Researcher: The target is a fibronectin type-III domain-containing protein from Acidobacteriota, possibly just one domain of it: MDELTPKQCEAIAQNHAIELRFTKPAGLTLEVWRREGDTTGWELIAATTRQRYVDRPTKPGQYYEYRTRAKKGEAVSDFSPSTVVYGK

The starting binder is a nanobody, numbered sequentially along its chain: QVQLQESGGGLVQAGGSLRLSCAASGSTSSIFEYGWYRQAPGKEREQVAGIFDDGDTEYADSVKGRFTISRDNDTVYLQMNSLKPEDTAVYYCAAIDILIPGYGDTFDYWGQGTQVTVSS

Modelled complex:
């Protein structure tokens, strides 16, 4: 379980988009979860095997928070630490 | 608008090499990533390689060590060495334009494809 938990992702604001960068073991799918404010619930926005993901469109000045977890078959890891970024 | 045109496909014997090219034209300044994808008959399209705007690269496990993606301005290359019959597929060039409204890692532009056939 601990060995599958992803590291905190990097989030880079781009023009109307947030670029996420992951560190993950090869062959694993990452679920990408987002919330748009500290009072909203988490939403699954993607499942990906790639090392980067572009969340678009995003709003300038908007609070975004991301976390991930690894998925292997039906098993899922714990969530990564979250990353806060404001849209640009 | 961006147009992508692949070239360099063909028939090659196992163990051989091919180099694919993808010429990108149009408004390319906001391209975040170029990628090569392939689709074999009866299979889903799969990523082969990607090159990001900062020059970093990404490869499918099945091609690591054999294929190399590179870029020179608006031309993207895929050098394919040590080819196997399992590499037989139509190869597509694709691109993500960060300014196009899209969802997730959906590629915005696709070429028409070039056939690669590897004989045993």
């Amino acid at each position: 379980m601990d060995e599958l938990t992803p590291k905190q992702c990097e989030a880079i604001a781009q023009n109307h988009a947030i670029e996420l960068r992951f560190t993950k073991p090869a062959g694993l799918t990452l679920e990408v979860w987002r919330r748009e404010g500290d009072t909203t619930g988490w939403e699954l926005i993607a499942a990906t095997t790639r090392q980067r993901y572009v969340d678009r469109p995003t709003k300038p000045g908007q609070y975004y928070e991301y976390r991930t977890r690894a998925k292997k078959g039906e098993a899922v890891s714990d969530f990564s630490p979250s990353t806060v970024v404001y849209g640009k | 608008q961006v147009q992508l045109q692949e070239s360099g496909g063909g028939l090659v014997q196992a163990g051989g090499s091919l180099r694919l090219s993808c010429a990108a034209s149009g408004s390319t300044s906001s391209i975040f990533e170029y990628g090569w994808y392939r689709q074999a008959p009866g299979k889903e399209r799969e990523q082969v390689a990607g090159i990001f705007d900062d020059g970093d690269t990404e490869y499918a496990d099945s091609v690591k060590g054999r294929f190399t993606i590179s870029r020179d301005n608006d031309t993207v290359y895929l050098q394919m060495n040590s080819l196997k019959p399992e590499d037989t597929a139509v190869y597509y060039c694709a691109a993500i334009d960060i300014l196009i409204p899209g969802y997730g890692d959906t590629f915005d532009y696709w070429g028409q494809g070039t056939q690669v056939t590897v004989s045993s």

How does it sit?

Modeller: All three CDR loops meet an arginine-rich face. In CDR1, Phe32 rests on target Glu19 and Val54, and Glu33 pairs with Arg50. CDR2 offers acidic side chains to target Arg21, Arg50 and Arg52. CDR3 reaches target Thr48, Arg50, Tyr53 and Arg56. These structures and binding effects are all predictions, and experiments might disagree.

Researcher: What do F32W and Y103K do together?

Modeller: The mutant is predicted to bind better and becomes the best design so far. Trp32 keeps phenylalanine's packing, extends it to target Arg52, and hydrogen bonds to Glu19, as an indole NH can. CDR3 position 103 only grazes the target with either residue. Tryptophan is the likelier contributor, though neither mutation is isolated.

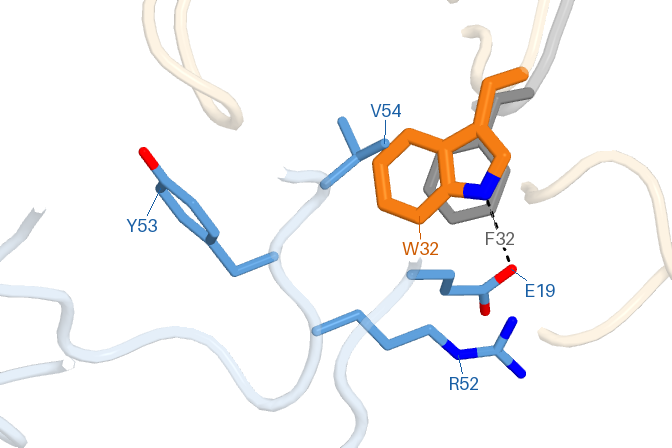
F32W beside target Glu19, Arg52, Tyr53 and Val54, with the old side chain gray, the new one orange and target residues blue. These views use one predicted model apiece and draw its polar contacts as dashes; only those that persist from model to model count as bonds in the text.

Researcher: How about F52M with G104R?

Modeller: Predicted binding is sharply reduced, and no reliable pose emerges. Binder Phe52 packs on target Arg52, and Gly104 makes a backbone hydrogen bond to target Tyr53. Losing the ring could hurt, as could adding positive charge among arginines.

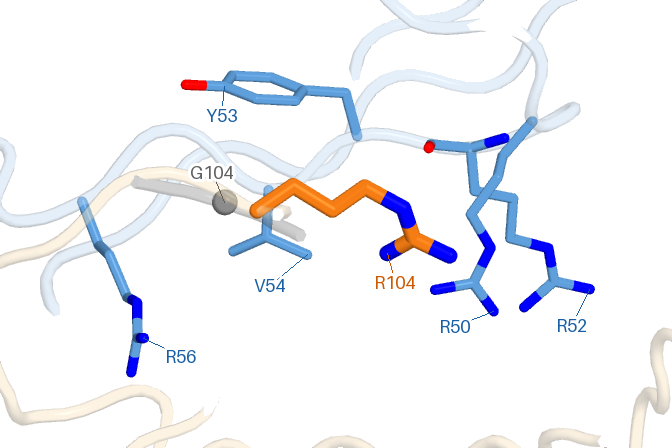
G104R near target Arg50, Arg52, Tyr53 and Arg56.

Researcher: And W32F with G102P?

Modeller: This is expected to be a much weaker binder, with an uncertain placement. Phenylalanine cannot supply Trp32's bond to target Glu19. The starting design docks with Phe32, though, so proline may also matter, constraining CDR3 where Gly102 brushes target Arg56.

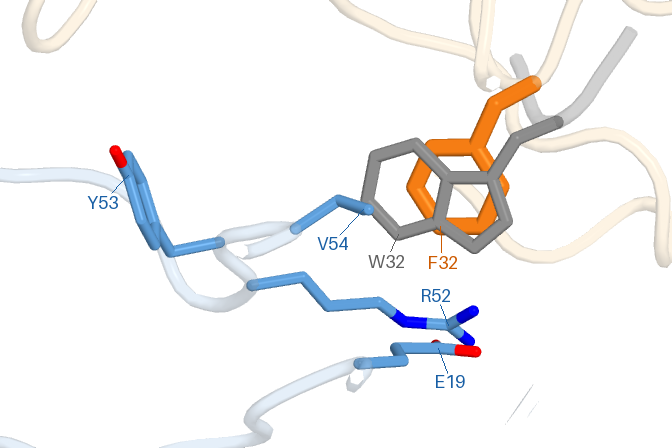
W32F beside target Glu19, Arg52, Tyr53 and Val54.

Researcher: What happens with G104M and F107G?

Modeller: The mutant is predicted to bind worse. Met104 packs on target Val54, but glycine's backbone bond to Tyr53 goes, as does binder Thr106's to Arg56. Gly107 gives up a light touch on target Arg50, which binder Gln47 now hydrogen bonds to. Either mutation may unsettle CDR3.

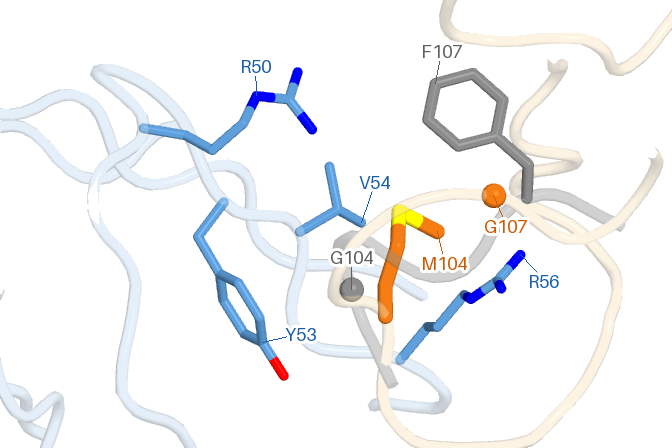
G104M and F107G with target Arg50, Tyr53, Val54 and Arg56.

Researcher: Suppose W32F comes with G102Y?

Modeller: Predicted binding is greatly reduced, without a dependable pose. The indole that bonds to target Glu19 is removed, and a bulky ring replaces glycine near Arg56. Their effects cannot be separated.

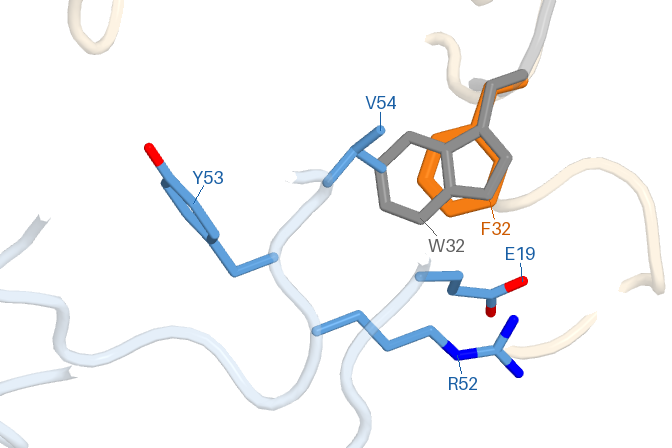
W32F with target Glu19, Arg52, Tyr53 and Val54.

Researcher: What about E33G and D108Y?

Modeller: The pair is predicted to bind far worse, and the complex cannot be placed with confidence. Binder Glu33 forms a salt bridge with target Arg50, and Asp108 with Arg56. Removing both charges together may cost too much.

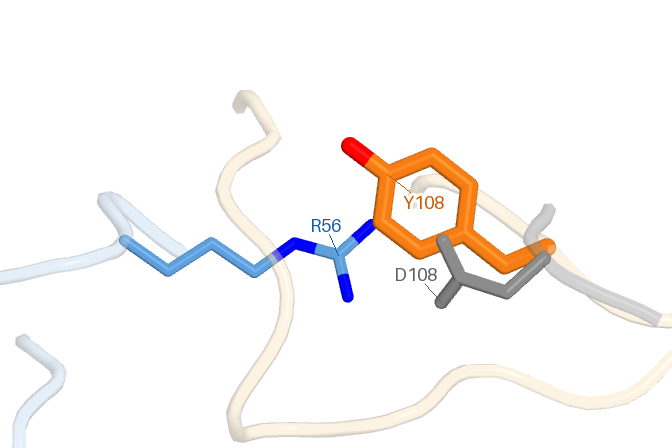
D108Y near target Arg56, with the mutant laid onto the earlier design's pose.

Researcher: Does T28I change anything?

Modeller: Predicted binding is essentially unchanged, so Thr28 stays. Neither residue at this CDR1 position makes steady contact with the target.

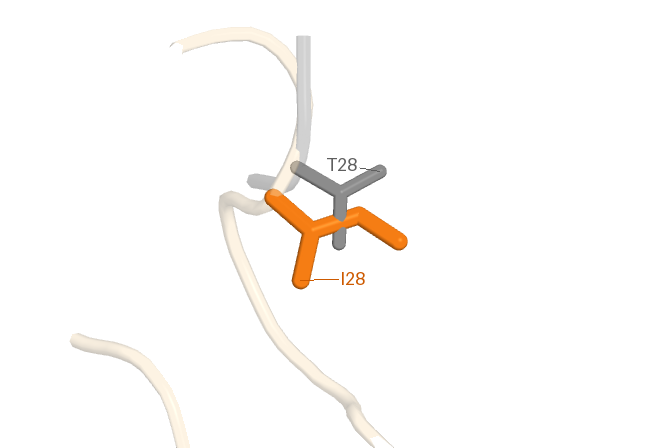
T28I, with no target residue close enough to be drawn.

Researcher: How do I100T and G102S fare?

Modeller: This is expected to be a stronger binder, and both mutations carry forward. Thr100 keeps isoleucine's backbone bond to target Arg56. Where glycine only brushed that arginine, Ser102 packs on it and hydrogen bonds to its backbone. That may outweigh losing binder Thr106's bond to Arg56 and Glu58's salt bridge to Arg50, although threonine could contribute too.

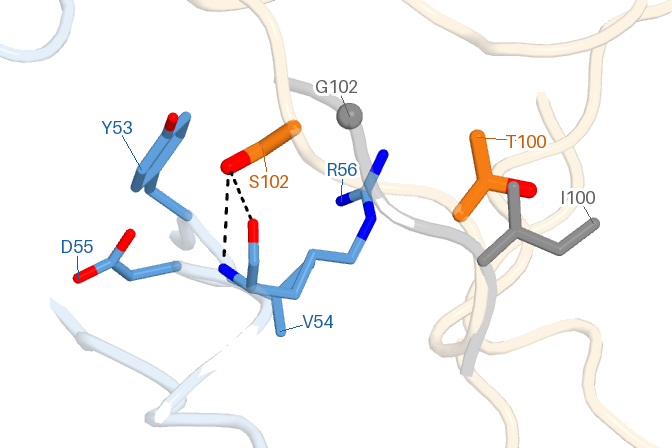
G102S and I100T beside target Tyr53, Val54, Asp55 and Arg56.

Researcher: What about I98V with S102P?

Modeller: The mutant is predicted to bind much worse, with no trustworthy pose. Valine shortens a CDR3 side chain that packs on target Gln14, Ala17 and Val54. Proline lacks both the hydroxyl and the backbone NH that serine can offer target Arg56, a plausible but unisolated cause.

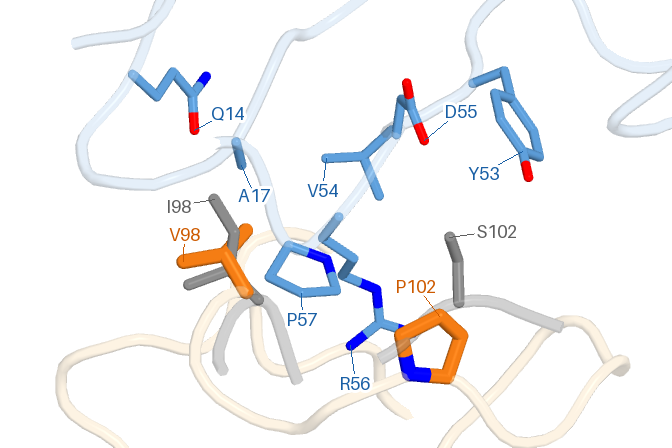
I98V and S102P near target Gln14, Ala17, Val54 and Arg56.

Researcher: And E33L alone?

Modeller: Predicted binding is about the same, and the mutation is not kept. Leucine trades the salt bridge with target Arg50 for packing against it, suggesting that charge is optional here.

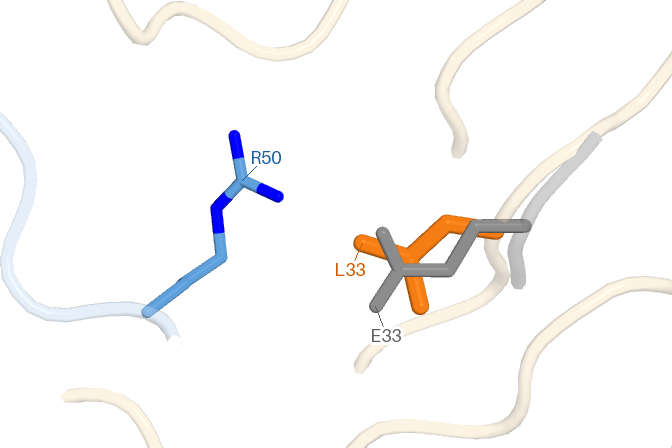
E33L beside target Arg50.

Researcher: What does D105Y do?

Modeller: It is expected to give a weaker binder. In CDR3, Asp105 hydrogen bonds to target Thr48 and forms a salt bridge with Arg50. Tyrosine loses both, instead hydrogen bonding to Arg50 and packing on it, Tyr53 and Val54. Binder Ser102 also loses its backbone-to-backbone bond with Arg56. These contacts, and others regained nearby, apparently do not compensate.

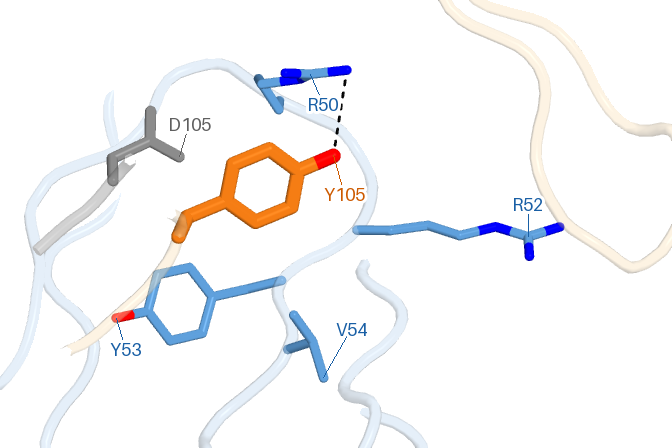
D105Y with target Arg50, Arg52, Tyr53 and Val54, the old binder laid onto the new pose.

Researcher: How about E33Y with F107L?

Modeller: Predicted binding is improved, making this the best design so far. Tyr33 packs on target Arg50 in place of the salt bridge, while Leu107 touches that arginine less than phenylalanine does. Aromatic rings often suit arginine's flat, charged end, but the gain belongs to the pair.

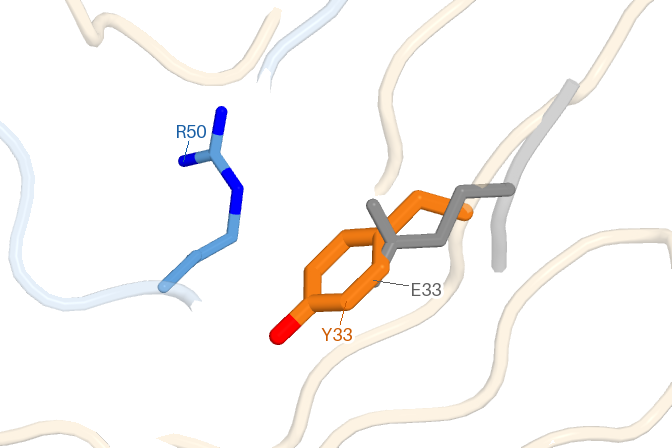
E33Y beside target Arg50.

Researcher: And F52Y?

Modeller: The mutant is predicted to bind better, and tyrosine is kept. Its ring still packs on target Arg52, and it adds a hydrogen bond to that residue's backbone. As the only change, the new hydroxyl probably explains the gain.

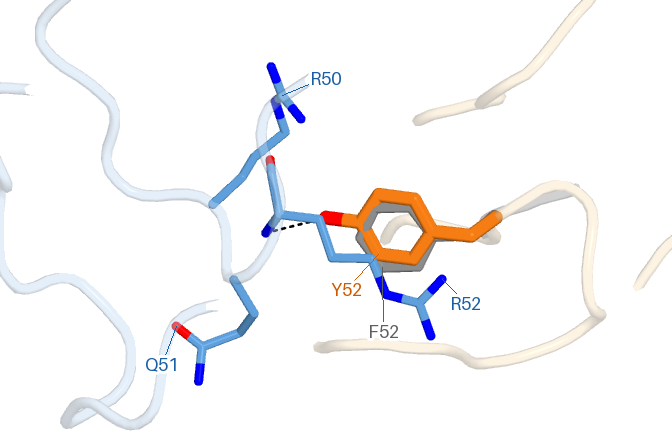
F52Y beside target Arg50, Gln51 and Arg52.

Researcher: What happens with D105S?

Modeller: This is expected to be a far weaker binder, with no convincing pose. Aspartate engages target Thr48, Arg50 and Tyr53, and serine is shorter and neutral. Since tyrosine also fares worse here, the carboxylate seems important.

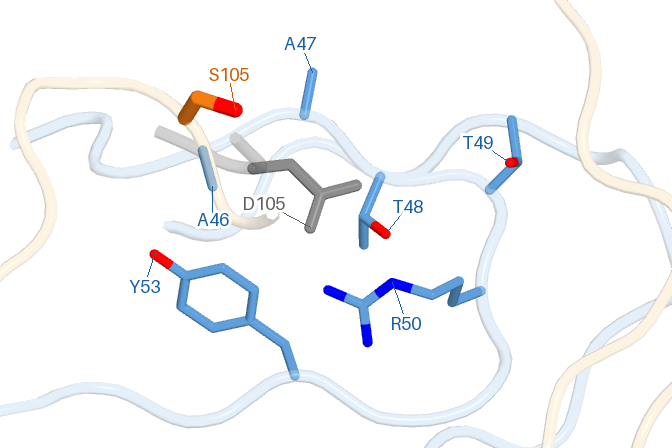
D105S near target Thr48, Arg50 and Tyr53, with the mutant laid onto the earlier design's pose.

Researcher: What about Y52F with S102G?

Modeller: Predicted binding is greatly reduced. Phe52 still packs on target Arg52 but loses the bond to its backbone, and Gly102 only skims Arg56 and Pro57. Binder Glu58 loses its bond to target Gln51 while regaining a salt bridge with Arg50. Undoing F52Y probably explains part of the drop, and losing serine's bonds may add to it.

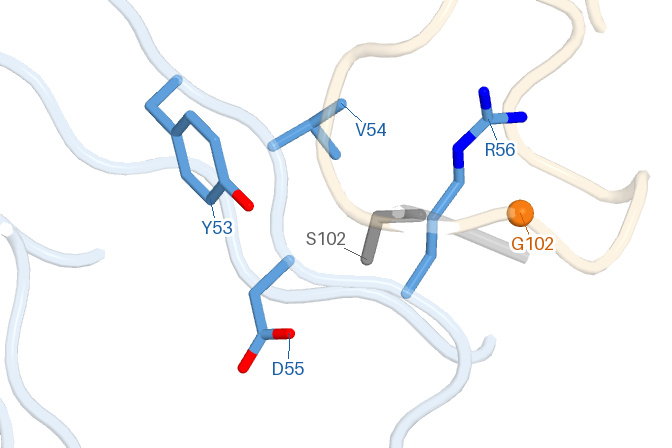
S102G beside target Tyr53, Val54, Asp55 and Arg56.

Researcher: And I98L?

Modeller: Predicted binding is effectively unchanged, so Ile98 stays. Leucine keeps the packing on target Val54 and loses Ala17, which suggests the latter contact matters little.

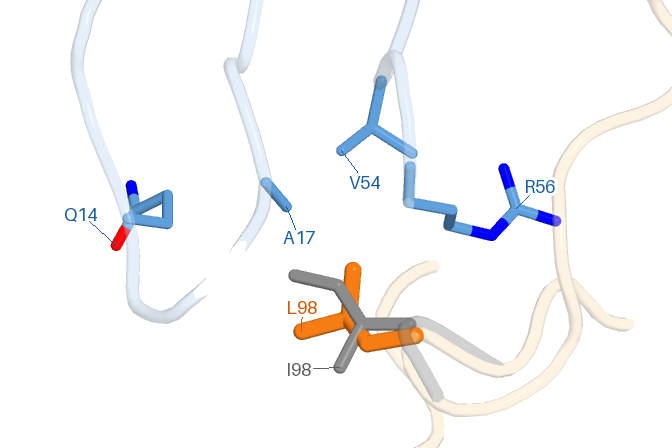
I98L near target Gln14, Ala17, Val54 and Arg56.

Researcher: Which design is best overall?

Modeller: The one carrying F32W, E33Y, F52Y, I100T, G102S, Y103K and F107L. It is predicted to bind far better than the start, with a confidently modelled interface.

Its sequence is: QVQLQESGGGLVQAGGSLRLSCAASGSTSSIWYYGWYRQAPGKEREQVAGIYDDGDTEYADSVKGRFTISRDNDTVYLQMNSLKPEDTAVYYCAAIDILTPSKGDTLDYWGQGTQVTVSS

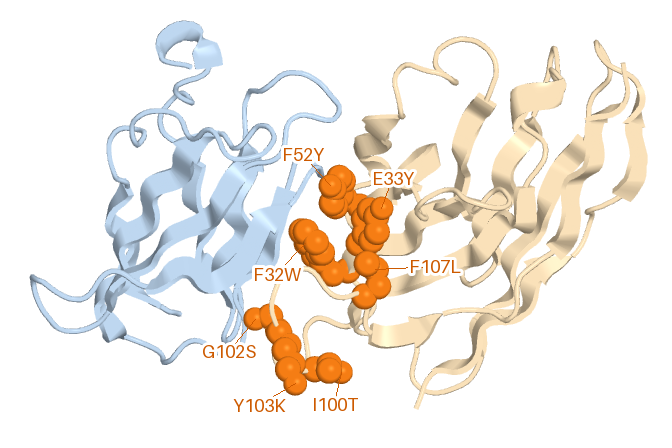
The whole final complex, with the target pale blue, the binder pale orange and side chains that differ from the start as orange spheres.

Researcher: So what does this target want from a binder?

Modeller: The predictions favor aromatic packing, acidic partners for its arginines, and hydrogen bonds to its backbone. The clearest preferences are binder Tyr52 against target Arg52 and Asp105 at Thr48 and Arg50. From paired mutations, they also favor Trp32 at target Glu19, Tyr33 on Arg50, and a small polar Ser102 at Arg56. Binder Asp54 and Asp56 pair with target Arg52, and Asp108 with Arg56, though none is changed alone. Position 98 accepts isoleucine or leucine against target Val54.

They argue against replacing Asp105 with serine or tyrosine. Less certainly, since these come in pairs, they disfavor proline or tyrosine at 102, large side chains in place of Gly104, returning Trp32 to phenylalanine, and stripping the side chain at 33 together with the charge at 108.